Student: The target is small ribosomal subunit protein bS16 from Enterobacterales: MVRIRLALYGTKKRPFYKMVVADSRFSRDGRFIEKLGHFNPVSKCQNSTLKLNLNRIEYWQGKGAQISKRSQKLIKLFNKKEDTV

The starting nanobody is: EVQLVESGGGVVQPGGSLRLSCVASRIKFEKISMAWYRQTPGNQRDWLATIFRSGSRDYADSVKGRFTVSRDNAKNTVYLQMNSLRPEDTALYYCRDLLYLYWGQGTLVTVSS

Predicted complex (target, then binder):
Amino acid sequence: MVRIRLALYGTKKRPFYKMVVADSRFSRDGRFIEKLGHFNPVSKCQNSTLKLNLNRIEYWQGKGAQISKRSQKLIKLFNKKEDTV
Amino acid sequence: EVQLVESGGGVVQPGGSLRLSCVASRIKFEKISMAWYRQTPGNQRDWLATIFRSGSRDYADSVKGRFTVSRDNAKNTVYLQMNSLRPEDTALYYCRDLLYLYWGQGTLVTVSS
Repeated sequence: MVRIRLALYGTKKRPFYKMVVADSRFSRDGRFIEKLGHFNPVSKCQNSTLKLNLNRIEYWQGKGAQISKRSQKLIKLFNKKEDTV
Repeated sequence: EVQLVESGGGVVQPGGSLRLSCVASRIKFEKISMAWYRQTPGNQRDWLATIFRSGSRDYADSVKGRFTVSRDNAKNTVYLQMNSLRPEDTALYYCRDLLYLYWGQGTLVTVSS
């Protein structure tokens, strides 16, 4: 079973997250199948704060991948900004 | 707000068929991939089938060959044709949009003798 989730890439004081699809049996911050985007909460540039590949996210969701609650919030936020622009 | 409304659920005997509908409003439906899920009490929602905005379809192994997903973009509707129903198909059935991640309220399907 595969899951779309966030993986920590940076440090606690300067976190940088990858949104990834991974087997649910893998470690949260370990091995993954594909990178779907990134989230840098400390970025000053809004276009670089959250970047998602919506086509790949849609693909994996369409294959039945579960989505973590944090990932769902980011996907909804990203789609909200895209609709506004 | 995006709103998804499922319908077509009911009581059916094993081996029977039902067609579920999900009508979407306030979205650009033709640009959105849609999926069907089901849920039994105490369990997570299980993915069943997807119809992508391209028209491509995919199915969970548990329903492949028995269920068919389709869409009518003119009516903003996605369908789930369920054939050869079994008692284990008894569940609350949900549709979901795969872009904004809204859920419908669900429609109940009961398969019993």

Tutor: Every structure and binding verdict here is a prediction drawn from a modelled interface, not a measurement.

Student: Take T50->V/F52->S/D58->G, numbering the nanobody sequentially. Its T50 hydrogen-bonds to the backbone of target G62, F52 rests against target E58 and G62, and D58 forms a salt bridge with target K63. Does binding go down?

Tutor: Yes, predicted binding drops sharply, and no reliable pose emerges. Removing a hydrogen bond, an aromatic ring and a charge pair together probably leaves CDR2 too little to hold on with.

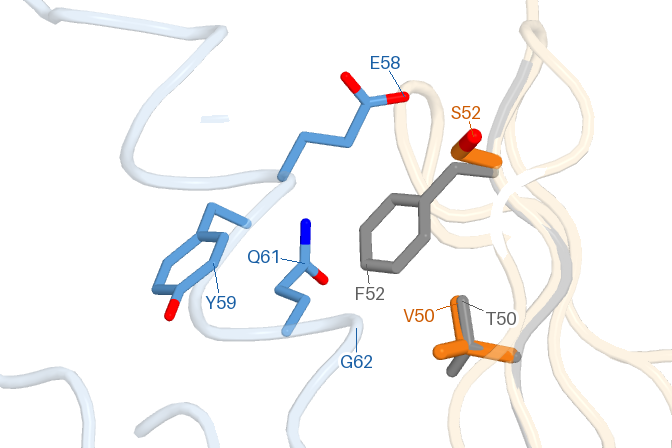
T50->V/F52->S is overlaid on the earlier pose, with old side chains gray, new ones orange and target E58, Y59, Q61 and G62 blue. Here and below, any dashes link polar atoms that lie close in one sampled model; the discussion ignores those that don't recur across predictions.

Student: Would T50->F/F52->M/Y100->L compromise the hold? Besides those two contacts with target G62, it changes Y100, which lies against target N79 and hydrogen-bonds to target D83.

Tutor: Yes, likely severely. The model cannot place this variant with confidence. Phenylalanine may be too bulky for threonine's spot, though any of the three mutations could contribute.

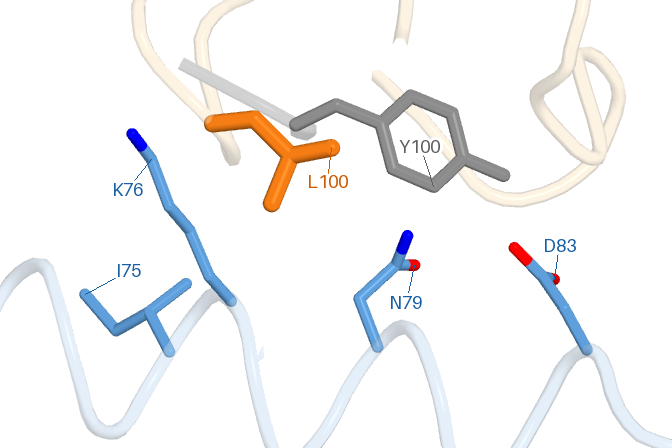
Y100->L is shown with target I75, K76, N79 and D83.

Student: Is the interaction reinforced by F52->H/Y100->R, replacing the rings that meet target E58 and G62, and N79 and D83, respectively?

Tutor: No, it is likely undermined. R100 still meets target N79 and forms a salt bridge with D83, but H52 keeps only the G62 contact. The new charge pair apparently fails to repay the lost packing.

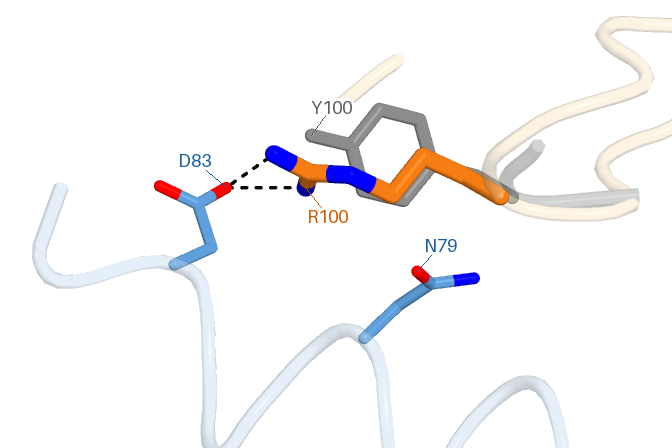
Y100->R is shown with target N79 and D83.

Student: Characterise L98->F/L101->I. L98 lies against target Q61 and makes a backbone hydrogen bond with it, while L101 nestles among target I67, Q72, I75 and K76.

Tutor: Very unfavourable: predicted binding suffers, and the pose is uncertain. Both replacements are hydrophobic, so shape probably matters at one or both of these CDR3 positions.

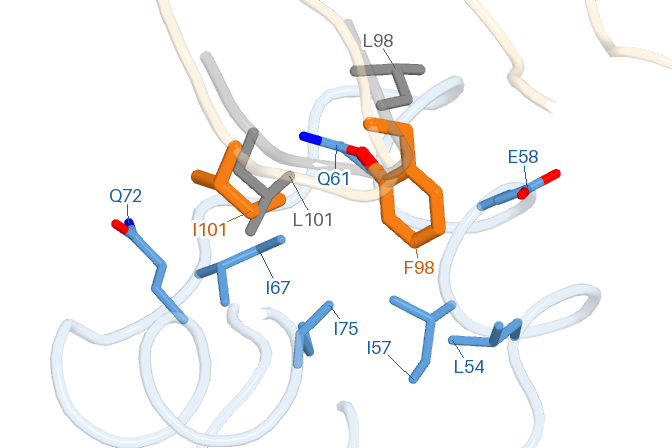
L98->F/L101->I appears near target Q61, I67, Q72 and I75.

Student: Would I32->N/F52->N/L98->Y bind better or worse than the incumbent? I32 only grazes target E58, F52 covers target E58 and G62, and L98 meets target Q61.

Tutor: Far worse, by prediction, with no dependable pose. Asparagines give up hydrophobic surface and tyrosine may crowd target Q61, but these effects cannot be separated.

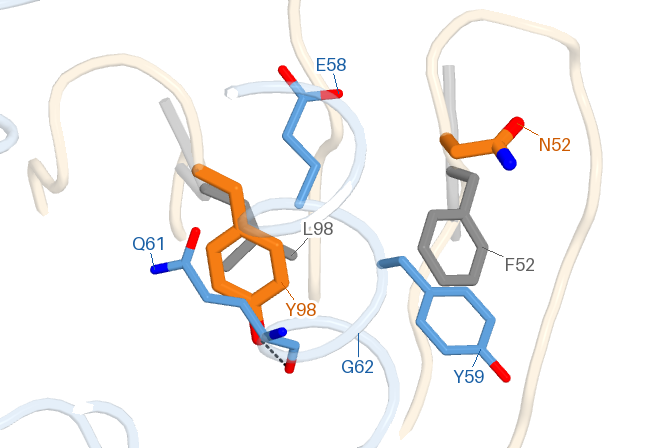
F52->N/L98->Y appears with target E58, Y59, Q61 and G62.

Student: Does R53->S/D58->N lose or gain affinity? R53 hydrogen-bonds to target N55 and pairs with target E58, while binder D58 pairs with target K63.

Tutor: Neither: predicted affinity is about the same, so the starting design stays. S53 has no steady contact, and binder Q44 loses its bond to target Q66, but N58 hydrogen-bonds to the backbone of target G62. That bond may offset the losses, or the salt bridges may be worth little.

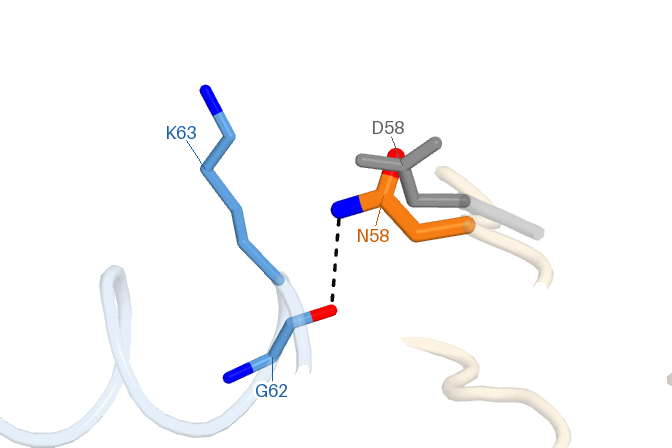
D58->N is shown with target G62 and K63.

Student: After D58->N/R96->K, does binding go down? D58 has that salt bridge to target K63, and R96 hydrogen-bonds to target Q72.

Tutor: No, predicted binding goes up, and this becomes the incumbent. N58 again bonds to target G62, while K96 bonds to target Q61. Since D58->N also appears in the previous, level variant, the shorter lysine may be what helps, although R53->S could have masked a gain there.

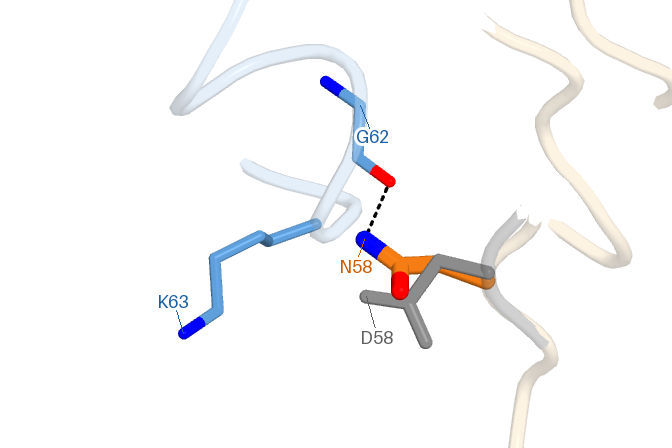
D58->N appears beside target G62 and K63.

Student: Would L98->H/Y100->H compromise this incumbent's hold? L98 contacts target Q61, and Y100 contacts target N79 and D83.

Tutor: Yes, it likely would. H98 preserves the Q61 contacts, but H100 reaches only N79, and binder F52 slips off target E58. Those losses may explain the decline, as may trading leucine for a polar ring.

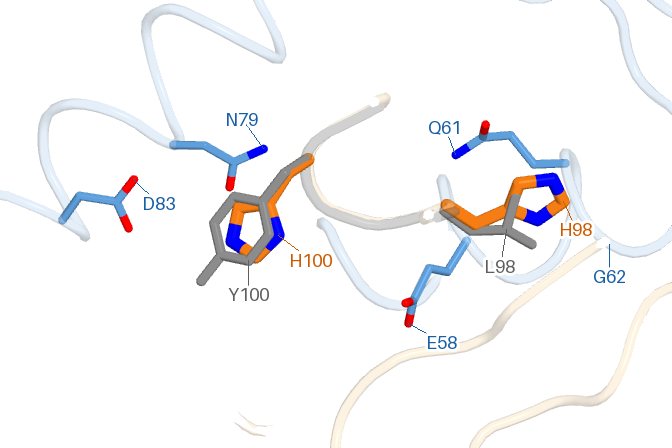
L98->H/Y100->H is shown with target E58, Q61, G62, N79 and D83.

Student: Is the interaction reinforced by T50->E/F52->T? Both old residues sit against target G62, and F52 also meets target E58.

Tutor: No, it is likely badly undermined, and no convincing pose remains. Glycine has no side chain, so the binder approaches the target's helical backbone closely here. A charged glutamate probably fits poorly, and threonine cannot cover what a ring does.

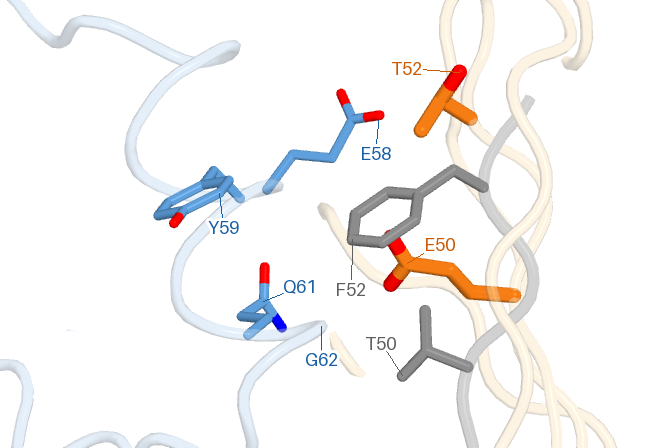
T50->E/F52->T appears with target E58, Y59, Q61 and G62.

Student: Characterise T50->Q/R53->H/Y100->K. T50 bonds to target G62, R53 to target N55 and E58, and Y100 to target D83.

Tutor: Strongly unfavourable for predicted binding. Without a trustworthy structure, I can only infer that glutamine is too long to reproduce threonine's bond, with the other mutations perhaps adding to the cost.

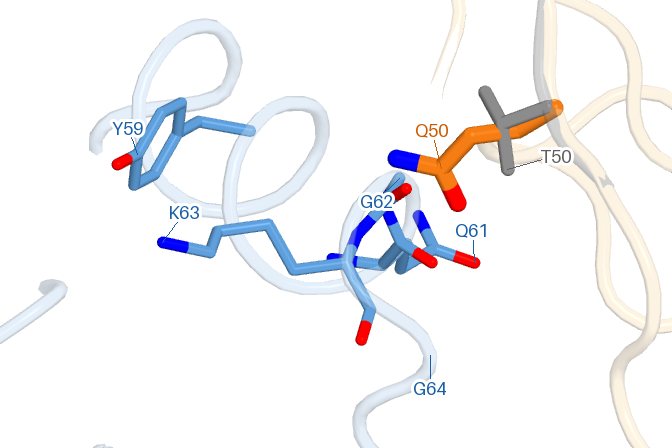
T50->Q is overlaid on the earlier pose near target Q61, G62 and K63.

Student: Would T50->D/R53->G bind better or worse? Again, T50 holds target G62, and R53 holds target N55 and E58.

Tutor: Far worse than the incumbent in the model, which finds no settled pose. Aspartate is near threonine's size, but it is charged and has no hydroxyl to donate to a backbone carbonyl. Glycine might also loosen CDR2.

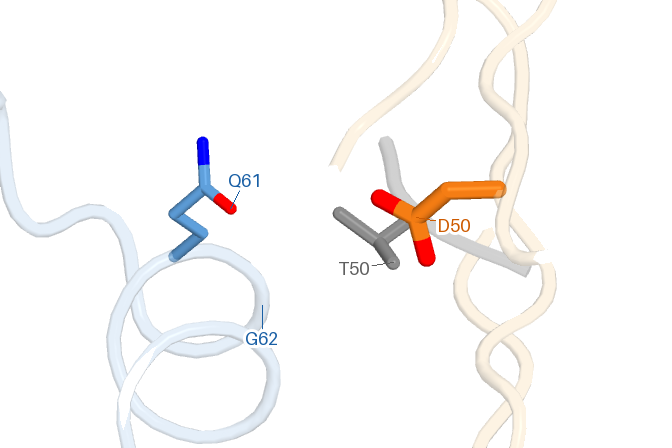
T50->D is shown with target Q61 and G62.

Student: Does T50->L/F52->H, changing two residues that rest on target G62, lose or gain affinity?

Tutor: It loses much of its predicted affinity and cannot be placed reliably. H52 still allows a pose in the F52->H/Y100->R variant, so suspicion falls on the leucine, which is larger than threonine and lacks its hydroxyl.

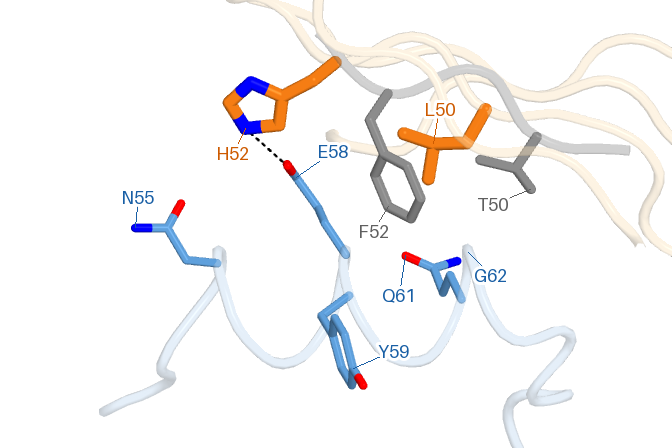
T50->L/F52->H appears with target N55, E58, Y59, Q61 and G62.

Student: After T50->Q/N58->Q, does binding go down? Both old residues hydrogen-bond to the backbone of target G62.

Tutor: Yes, predicted binding falls steeply, leaving the pose unresolved. Glutamine can donate hydrogen bonds too, so its extra length is a plausible problem.

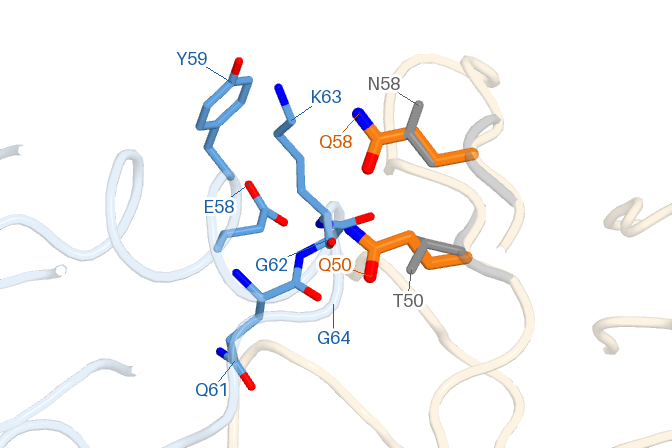
T50->Q/N58->Q is overlaid on the earlier pose near target Q61, G62, K63 and G64.

Student: Would T50->H/R53->H compromise the hold, given T50's bond to target G62 and R53's to target N55 and E58?

Tutor: Yes, likely by a wide margin, with no clear pose. Serine at binder position 53 is tolerated alongside D58->N, which makes a bulky ring at 50 the likelier cause.

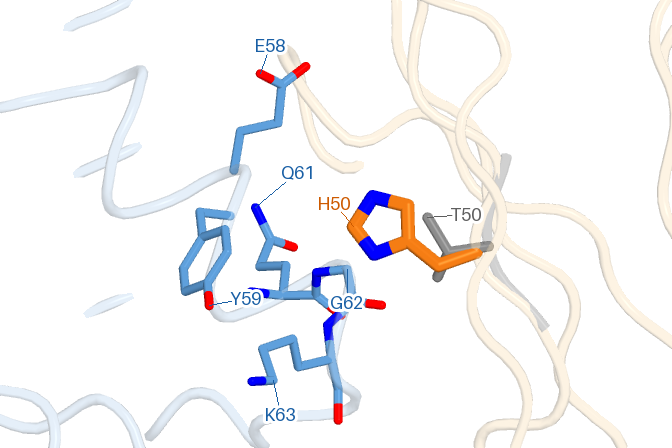
T50->H is overlaid on the earlier pose near target Y59, Q61, G62 and K63.

Student: Is the interaction reinforced by Y100->R/L101->R? Y100 meets target N79 and D83, and L101 sits among target I67, Q72, I75 and K76.

Tutor: No, it is likely greatly undermined, and no credible complex emerges. R100 allows a pose in an earlier variant, so I suspect R101, which would put a positive charge beside two target isoleucines and a lysine.

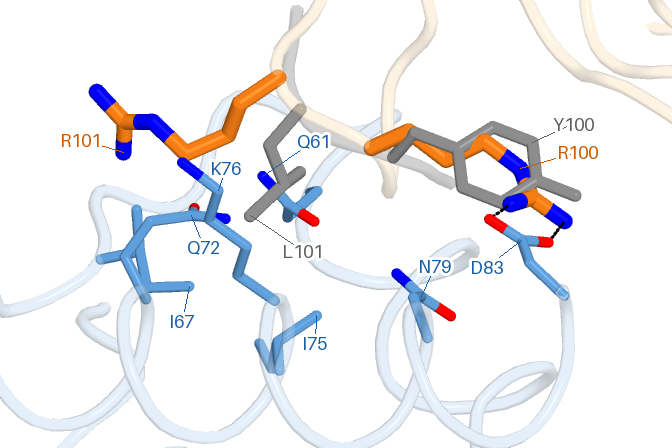
Y100->R/L101->R appears near target I67, Q72, I75, K76, N79 and D83.

Student: Characterise I32->V/S33->A/N58->S. In the incumbent, I32 has no steady contact, S33 touches and hydrogen-bonds to target E58, and N58 bonds to target G62.

Tutor: Favourable: predicted binding improves, and all three mutations carry forward. A33 sits against target E58 with a backbone hydrogen bond, V32 grazes that glutamate, and S58 brushes target G62 and K63. Meanwhile binder F52 loses target E58, and binder Y100 loses target D83. The contacts do not explain this gain.

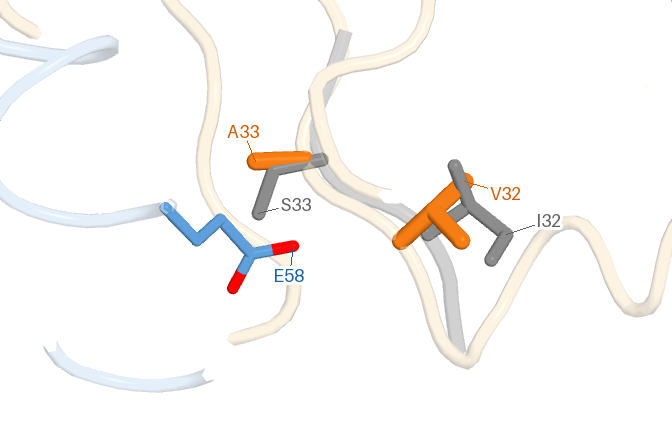
I32->V/S33->A is shown with target E58.

Student: Would K31->R/L99->R bind better or worse? K31 only skims target E58, while L99 rests on target L54 and makes a backbone hydrogen bond with target N79.

Tutor: Better, by prediction, making it the incumbent. R99 keeps both contacts and adds a hydrogen bond to target N55 and a salt bridge to target E58. Arginine's long stem can pack like leucine while its tip reaches polar partners. R31 still only skims the target, so R99 is the likelier contributor, though no variant isolates it.

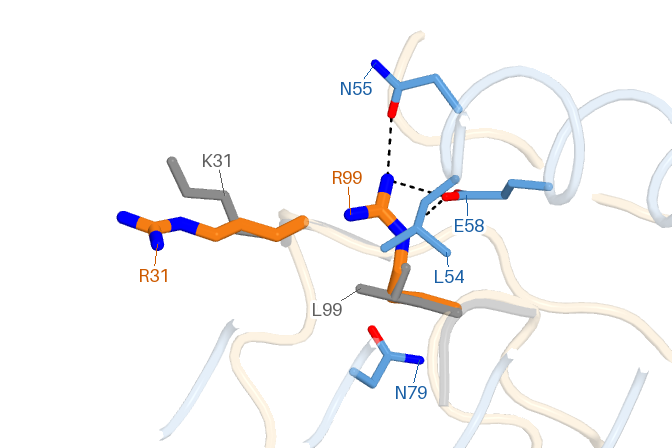
K31->R/L99->R appears with target L54, N55, E58 and N79.

Student: Does F52->L/L98->M/Y100->W lose or gain affinity? F52 now lies against target Y59 and G62, L98 against target Q61, and Y100 against target N79.

Tutor: It is predicted to lose heavily, and its placement is uncertain. All three replacements remain largely hydrophobic, again suggesting that the fit depends on shape.

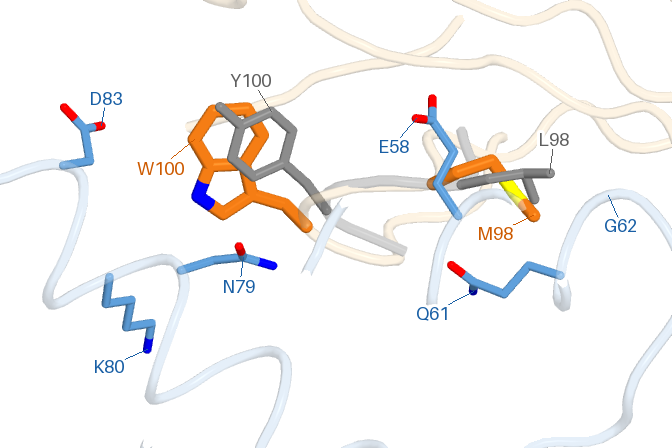
L98->M/Y100->W appears near target E58, Q61, N79 and D83.

Student: After R53->F/S58->M/R99->L, does binding go down? R53 now only brushes target N55 and E58, S58 hydrogen-bonds to target K63, and R99 engages target L54, N55, E58 and N79.

Tutor: Yes, predicted binding goes far down, with no firm pose. Three polar side chains turn greasy beside polar partners, probably forfeiting their bonds. Earlier incumbents carry L99, so that reversal alone is unlikely to explain it.

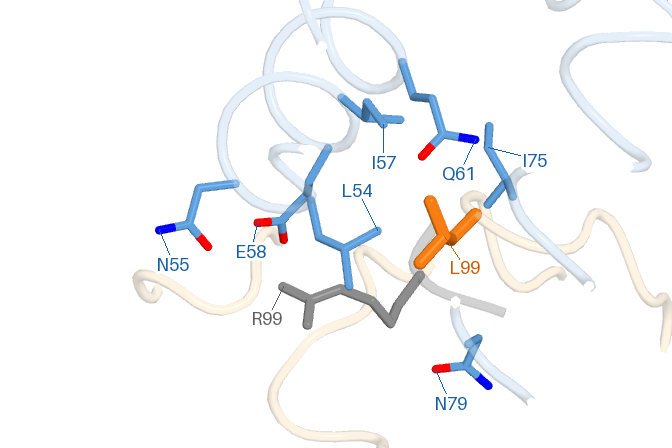
R99->L is shown near target L54, N55, E58 and N79.

Student: Which design comes out best overall?

Tutor: The one carrying K31->R/I32->V/S33->A/D58->S/R96->K/L99->R, predicted to bind far better than the start, with a confidently modelled interface: EVQLVESGGGVVQPGGSLRLSCVASRIKFERVAMAWYRQTPGNQRDWLATIFRSGSRSYADSVKGRFTVSRDNAKNTVYLQMNSLRPEDTALYYCKDLRYLYWGQGTLVTVSS

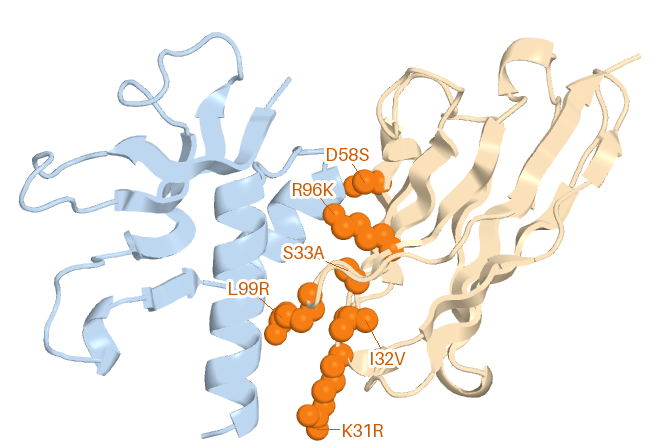
The final complex shows the target in pale blue and the binder in pale orange, with side chains that differ from the start as orange spheres.

Student: What does this target want from a binder?

Tutor: The predictions favour a close fit around target G62: a small hydrogen-bonding threonine at binder position 50, with aromatic W47 and F52 nearby and a small, neutral polar residue at 58. Target Q61 is held by binder K96 and L98, and target Q66 by binder Q44. Target E58 suits a small residue at binder position 33 and an arginine at 99. Binder L101 fills the patch at target I67 and I75, and binder Y100 rests on target N79.

They disfavour larger or charged residues at binder position 50, losing the phenyl ring at 52, reshaping the leucines at 98 and 101, and replacing Y100. Because every variant combines mutations, these preferences are inferences, best supported at position 50, where every variant with a replacement is predicted to bind far worse.